Q: The target is a CheW-like domain-containing protein from Gammaproteobacteria.

Target sequence: MNPFALLVDIDRRSRAKALGIPQQVEVRRTWSGIGFRLGDVHLLSAMGEVREILEYPSLTRVPGAQEWVRGIANVRGNLLTIVDMNGFFFGKPTTIRNRTRVLELRHGGLAAGLVVDEVFGMRHFFDEDKTNDKPLTEEALMALMNGGYRQGDRIWGELNMYKLAEDPRFLHVAAQH

Starting minibinder: MSKEEIREKQIELAKKIAKALLPDAGKIEEVQYFAVSPDETQVVVFFESGEAVEVIFKDAKKVSIDNVKIIIFER

A model of the two together, with the target as the first chain:
């Protein structure tokens, strides 16, 4: 952190303290994205790609859809096609648990909810953490990554939601609803 | 208090916090609500300046400044 950035950081923390805001204020000058997990794979979605993180919703099933299409959900008046991402990439349905979440993806005319095992919220990485390495997993999933970020012993794969939304197998599913 | 009422109040509190922390950042451009886990909600307030305030509610069912973590960052 350069000296001017440090002074701005100190000023912001002082302002928070003076206003009675909790002392757990942190300032990040980093790359940011939504962290989530598919099986053993830790992934990131660049800020702006995921519109919302939802609890697993009530669904209406779609007869004749692929097994990894869980159904359609009504989220505050808007319809989302709910896609089981473990089913899509690994051929295994997600076990629905209390921590299961749905990532809302909107791209062009596509509105999909991506079922994932767990969400970690917004994650922040320094430029030095960027790597061309990818977490080892199914080739189809690795092909959709923009490399990743290394933090400790873990590589987080940056999943390109744009590439996912344009993947013919994914579009075929979303376009049928 | 309903889940939807909690959501609305957490958003309003996060906006107030963000404006107080970044008074020179311009207008709020976007607000995102993340139901991260049963225990945690995050509200991210984006300003026209490109700056953002992430307000992490460590109790997803409370609307209180007492148990939050705040991260300020740029797009």
């Amino acid at each position: 952190m350069n000296p001017f950035a440090l002074l701005v950081d100190i000023d912001r923390r002082s302002r928070a303290k003076a206003l009675g805001i909790p002392q757990q204020v942190e300032v990040r000058r980093t790359w940011s994205g939504i962290g989530f997990r598919l099986g053993d794979v830790h992934l990131l979605s660049a800020m702006g790609e995921v519109r919302e993180i939802l609890e697993y919703p009530s669904l209406t099933r779609v007869p004749g859809a692929q097994e990894w299409v869980r159904g359609i959900a009504n989220v505050r008046g808007n319809l989302l096609t709910i896609v089981d991402m473990n089913g899509f990439f690994f051929g295994k349905p997600t076990t629905i648990r209390n921590r299961t979440r749905v990532l809302e993806l909107r791209h062009g005319g596509l509105a999909a909810g991506l079922v994932v095992d767990e969400v970690f919220g917004m994650r922040h990485f320094f430029d030095e953490d960027k790597t061309n390495d990818k977490p080892l997993t199914e080739e189809a999933l690795m092909a959709l990554m923009n490399g990743g970020y290394r933090q400790g012993d873990r590589i987080w794969g940056e999943l390109n939601m744009y590439k996912l939304a344009e993947d013919p197998r994914f579009l075929h599913v979303a376009a049928q609803h | 208090m309903s889940k939807e009422e909690i959501r609305e109040k957490q958003i309003e509190l996060a906006k107030k916090i963000a404006k107080a922390l970044l008074p020179d950042a311009g207008k709020i451009e976007e607000v995102q609500y993340f139901a991260v886990s049963p225990d945690e909600t995050q509200v991210v307030v984006f300003f026209e300046s490109g700056e953002a305030v992430e307000v992490i509610f460590k109790d997803a069912k409370k609307v209180s400044i007492d148990n939050v973590k705040i991260i300020i960052f740029e797009r």

A: Every effect described here is calculated at the interface of a predicted structure, with nothing measured.

Q: What do the binder swaps Q42Y, I70N and F73Q do?

A: The candidate is predicted to bind far worse, so the start remains the running best. Originally, Gln42 hydrogen-bonds to target Met122, Ile70 rests on target Val25, and Phe73 covers target Ser32, Met47 and His124. Losing two hydrophobic side chains may hurt, but no reliable pose emerges to explain the result.

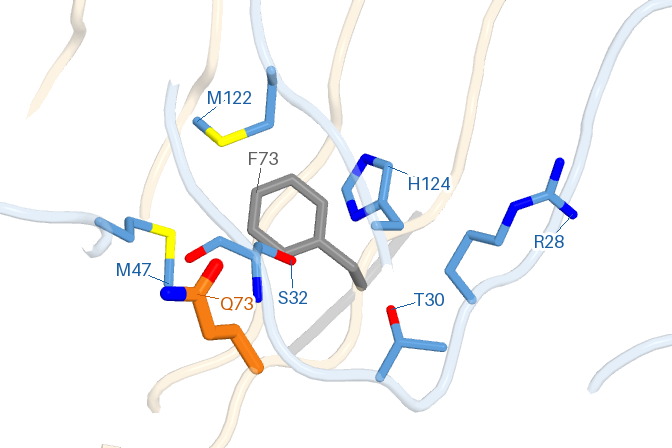
F73Q overlaid on the earlier pose near target Met47 and His124, with the old side chain gray, the new orange and target residues blue. Here and below, any dashes link polar atoms that lie close in one sampled model; the text counts only contacts that most of the models share.

Q: What about Q32L, V44I and I70Q?

A: Predicted binding is worse. Leu32 and Ile44 gain packing on target Arg51 and Met122, respectively. Gln70 hydrogen-bonds to target Glu26 but loses the backbone pairing with target Gln24 and Glu26, which may outweigh those gains.

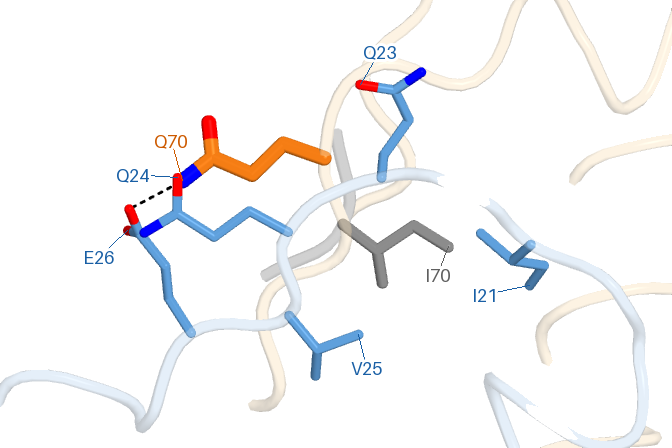
I70Q beside target Gln24, Val25 and Glu26.

Q: And E51D, E54K and I72T?

A: These are predicted to make binding far worse, leaving no trustworthy pose. The swaps shorten the acid paired with target Arg12, reverse the charge beside target His124, and shrink the side chain on target Val27. Any could be responsible.

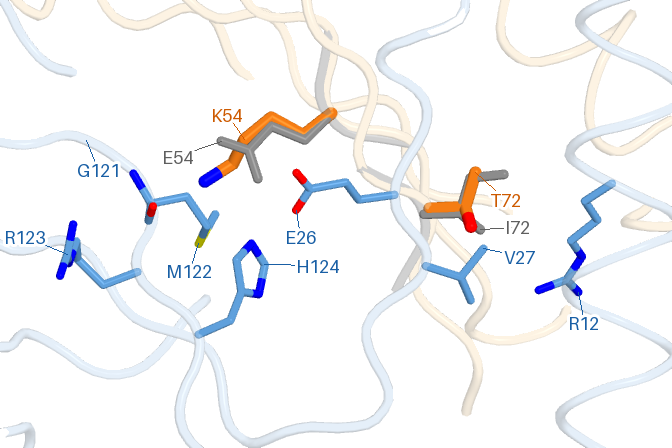
I72T and E54K overlaid on the earlier pose near target Arg12, Val27 and His124.

Q: How do A35S, F46N and D66E fare?

A: This candidate is predicted to bind better and becomes the running best. Ser35 keeps alanine's backbone bonds to target Ile53 and Arg101, Asn46 largely releases target Met47, and Glu66 grazes target Pro22. Binder Gln32 gains a hydrogen bond to target Val50, but no single swap can take the credit.

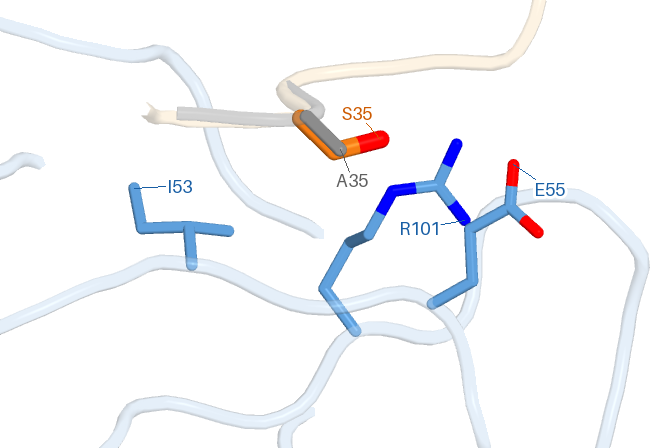
A35S beside target Ile53 and Arg101.

Q: What follows from E4Q, K58H and I72K?

A: Modelled binding is far worse. Lys72 keeps its backbone bonds but loses isoleucine's packing on target Arg12 and Val27, and positive charge probably sits poorly near that arginine. Gln4 loosens contact with target Arg76, while His58 makes no lasting contact.

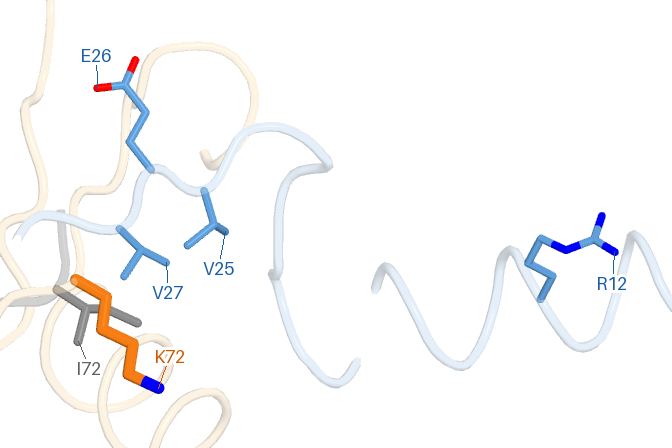
I72K beside target Arg12 and Val27.

Q: What about R7K, F34M and V36T?

A: The candidate is predicted to bind far worse. Val36 fits against target Val119, Phe120 and Gly121, whereas the similarly sized threonine only skims that patch, suggesting its hydroxyl is unwelcome. Met34 loses packing on target Glu52, and Lys7 on target Arg76.

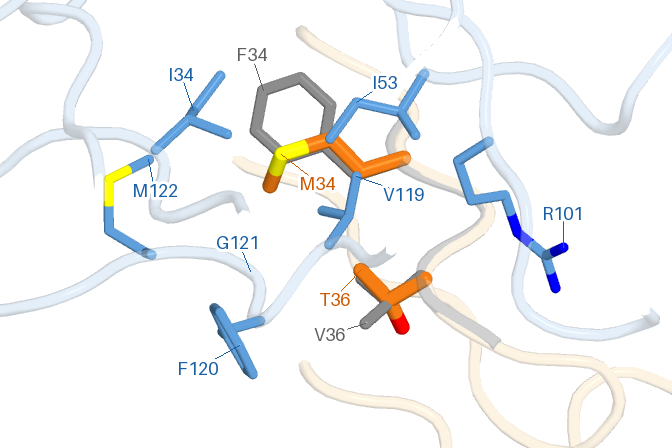
F34M and V36T among target Ile53, Val119 and Met122.

Q: And V36N with I70V?

A: The pair is predicted to bind worse. Polar Asn36 holds target Val119 but loses Phe120 and Gly121. Val70 pairs its backbone with target Val25 instead of Gln24 and Glu26, and sheds isoleucine's packing.

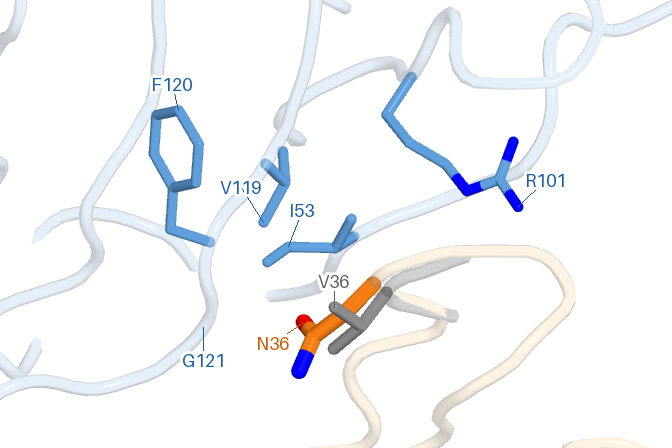
V36N beside target Val119, Phe120 and Gly121.

Q: How about V36E with E54M?

A: Predicted binding is far worse, with no dependable pose. Burying a charge in valine's place is probably costly, and methionine cannot reproduce Glu54's hydrogen bond to target His124.

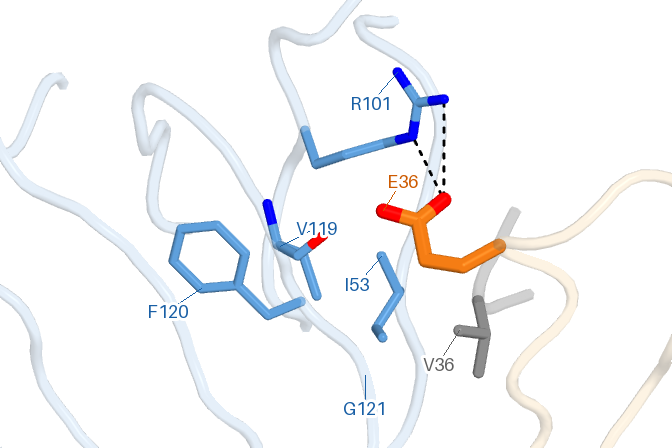
V36E near target Arg101 and Val119.

Q: And V36E with I65V?

A: This too is predicted to bind far worse and cannot be placed reliably. Trimming Ile65, which lies on target Ile21, is chemically mild, so the shared Glu36 is the likelier cause.

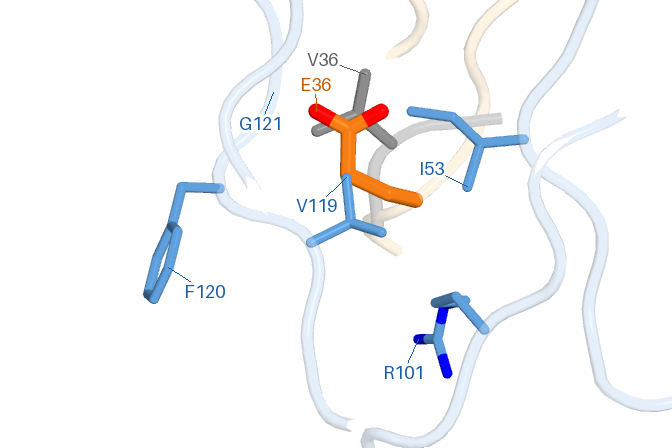
V36E near target Ile53 and Phe120.

Q: What do Q42F, E66Y and I71Y do?

A: They make computed binding far worse. Phe42 lies against target Gly121 and Met122 but lacks glutamine's hydrogen bond to the latter's backbone. Tyr71 gives up isoleucine's contacts with target Arg28 and His124, and Tyr66 merely brushes the target.

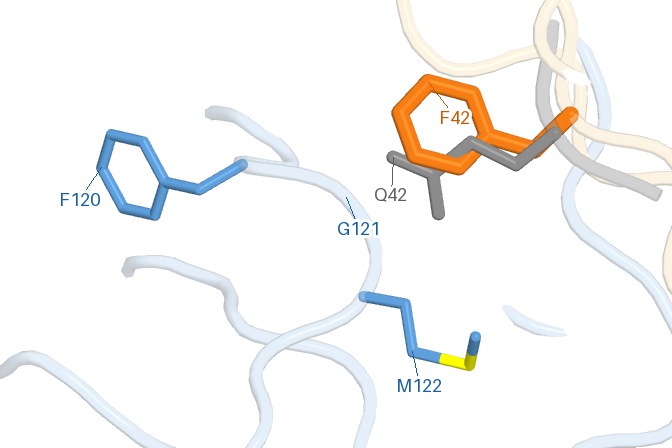
Q42F beside target Gly121 and Met122.

Q: What about S2N, Y33F and I70V?

A: The candidate is predicted to bind better, and all three swaps enter the running best. Val70 contacts target Ile21 and Gln24, and its backbone pairing shifts from target Gln24 and Glu26 to Gln23 and Val25. Phe33 keeps the backbone bond to target Ile53, and binder position 2 still has no stable contact. The shift may help, although I70V also appears in the poorer V36N candidate.

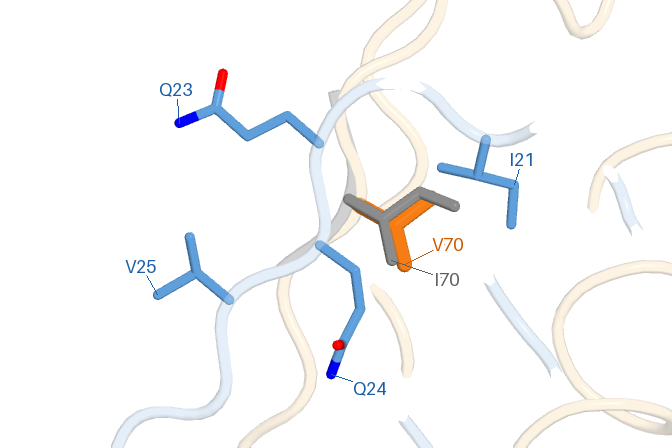
I70V beside target Ile21, Gln23 and Val25.

Q: And I65P with V68T?

A: Predicted binding is better, making this the running best. Pro65 loosens isoleucine's packing on target Leu19 and Ile21, and Thr68 remains peripheral, so local contacts do not explain the gain. New salt bridges elsewhere may contribute, joining binder Glu30 to target Arg106 and binder Asp39 to target Arg99.

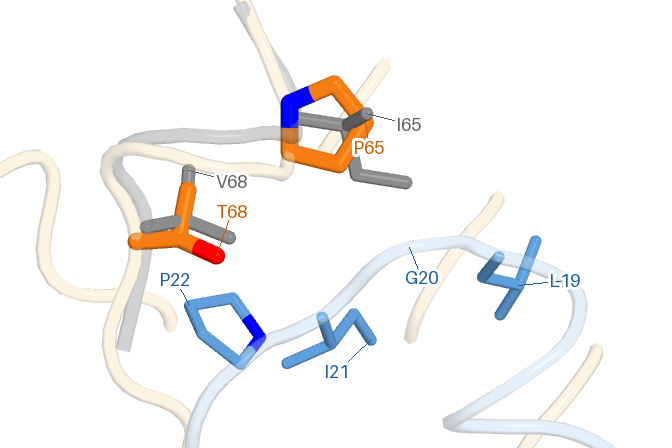
I65P and V68T near target Leu19, Ile21 and Pro22.

Q: How do I17Y, F33K and K58Q fare?

A: Together they are predicted to bind far worse. Lys33 retains the contacts with target Glu52 and Ile53, and Gln58 stays unengaged. Tyr17 reaches beyond target Ile21 to Pro22, while binder Ala20 and Leu21 lose contacts with the target helix at Arg15, Ala16 and Leu19. The added bulk may displace the binder's helix.

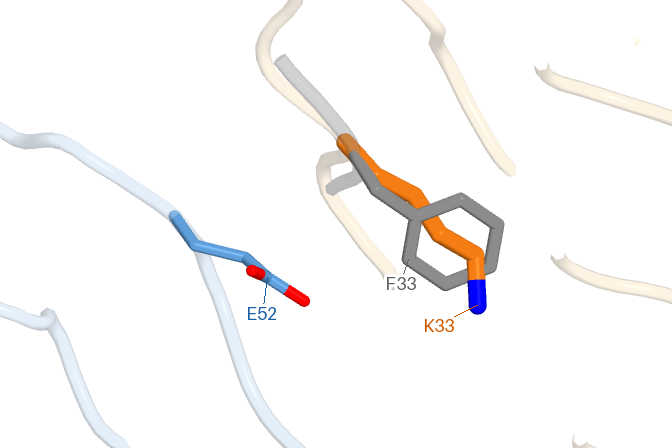
F33K beside target Glu52.

Q: What about L22Q and F73Q?

A: Modelled binding is far worse, although Gln22 gains a hydrogen bond to target Arg12. Phe73 spans target Ser32, Met47, Met122 and His124, whereas glutamine retains only Met47. Both candidates carrying F73Q fare badly, suggesting that the broad ring matters.

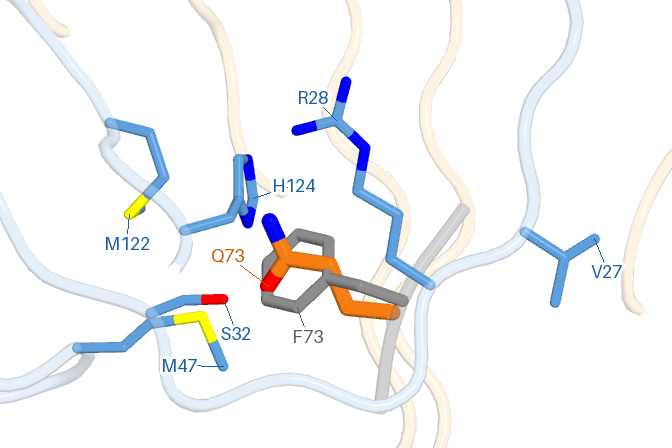
F73Q among target Ser32, Met47, Met122 and His124.

Q: And Q32W, S37Y and P38Q?

A: This candidate is predicted to bind far worse. Trp32 substitutes packing for glutamine's hydrogen bonds to the target backbone at Met47 and Val50. Tyr37 loses serine's backbone bond to target Arg101 and takes over Pro38's contacts with target Asn98 and Arg99, while Gln38 disengages. Bulk apparently cannot replace those bonds.

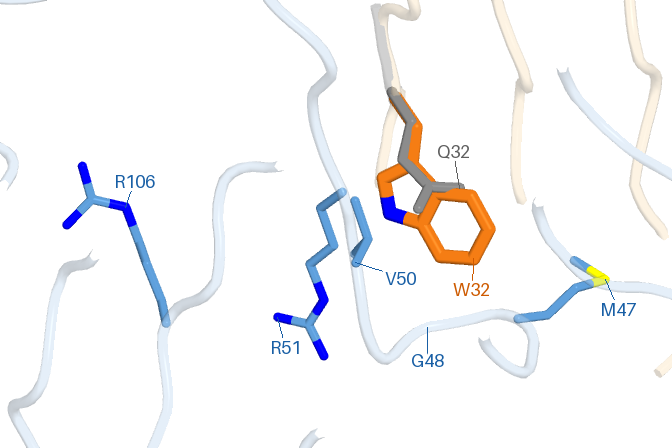
Q32W beside target Met47, Val50 and Arg51.

Q: What do P23E, F34L and T68Y do?

A: Far worse binding is predicted. Glu23 trades packing on target Arg15 for a salt bridge, and Tyr68 settles on target Pro22. However, Leu34 falls short of target Met122, and binder Ile17 and Ala20 lose contacts, which may cost more.

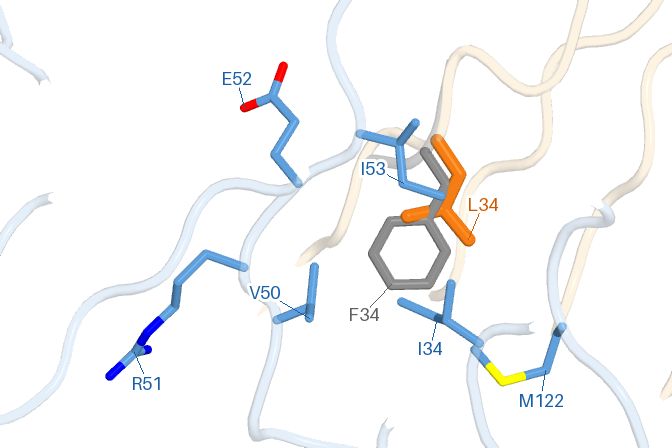
F34L among target Ile34, Ile53 and Met122.

Q: How about I17V with F34E?

A: The pair is predicted to bind far worse. Val17 still meets target Ile21. Glu34 keeps target Ile34 and Ile53 but loses Glu52 and Met122, and an acid probably suits neither this hydrophobic patch nor the neighbouring glutamate.

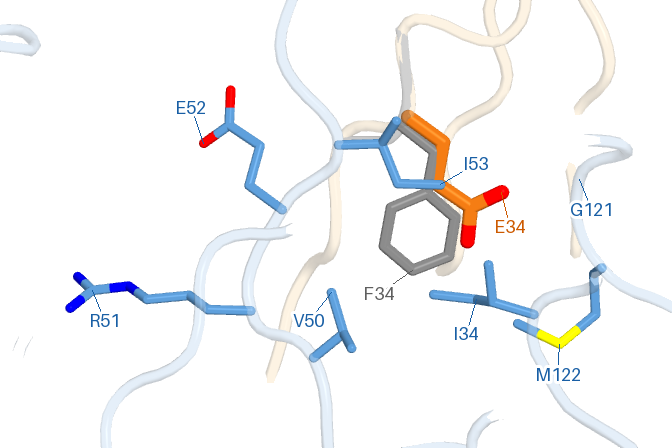
F34E among target Ile34, Glu52 and Met122.

Q: Which design is best overall?

A: The one carrying S2N, Y33F, A35S, F46N, I65P, D66E, V68T and I70V, which is predicted to bind far better than the start and has a confidently modelled interface.

Final sequence: MNKEEIREKQIELAKKIAKALLPDAGKIEEVQFFSVSPDETQVVVNFESGEAVEVIFKDAKKVSPENTKVIIFER

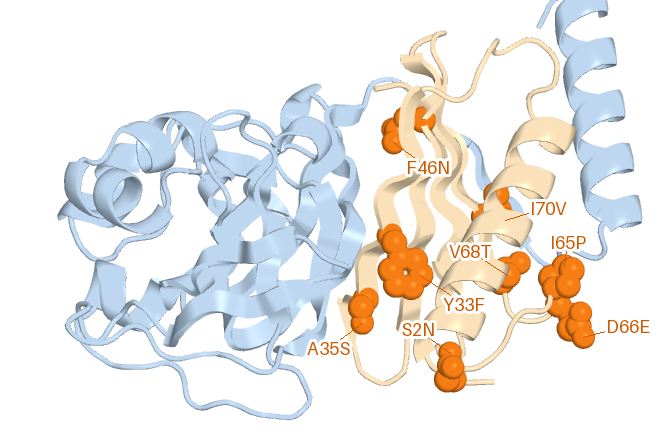
The final complex, with the target pale blue, the binder pale orange and side chains changed from the start as orange spheres.

Q: What does this target want from a binder?

A: The predictions favor two binder strands that pair with the target backbone, supported by hydrophobic side chains. Because the swaps come in groups, individual preferences are inferences.

One strand pairs with target Ile53. It favors aromatic Phe34 against target Ile34, Ile53 and Met122, and small, nonpolar Val36 against target Val119 through Gly121. The other pairs with target Gln23, Val25 and Val27, favoring branched hydrophobic residues at binder positions 70 to 72, then Phe73 across target Met47 and His124.

Around these, the predictions favor binder Gln32 and Gln42 bonding to the target backbone, Glu54 bonding to target His124, and acids facing target Arg99 and Arg106. They disfavor polar or charged replacements at binder positions 34, 36, 70, 72 and 73, and large rings in place of those hydrogen-bonding glutamines.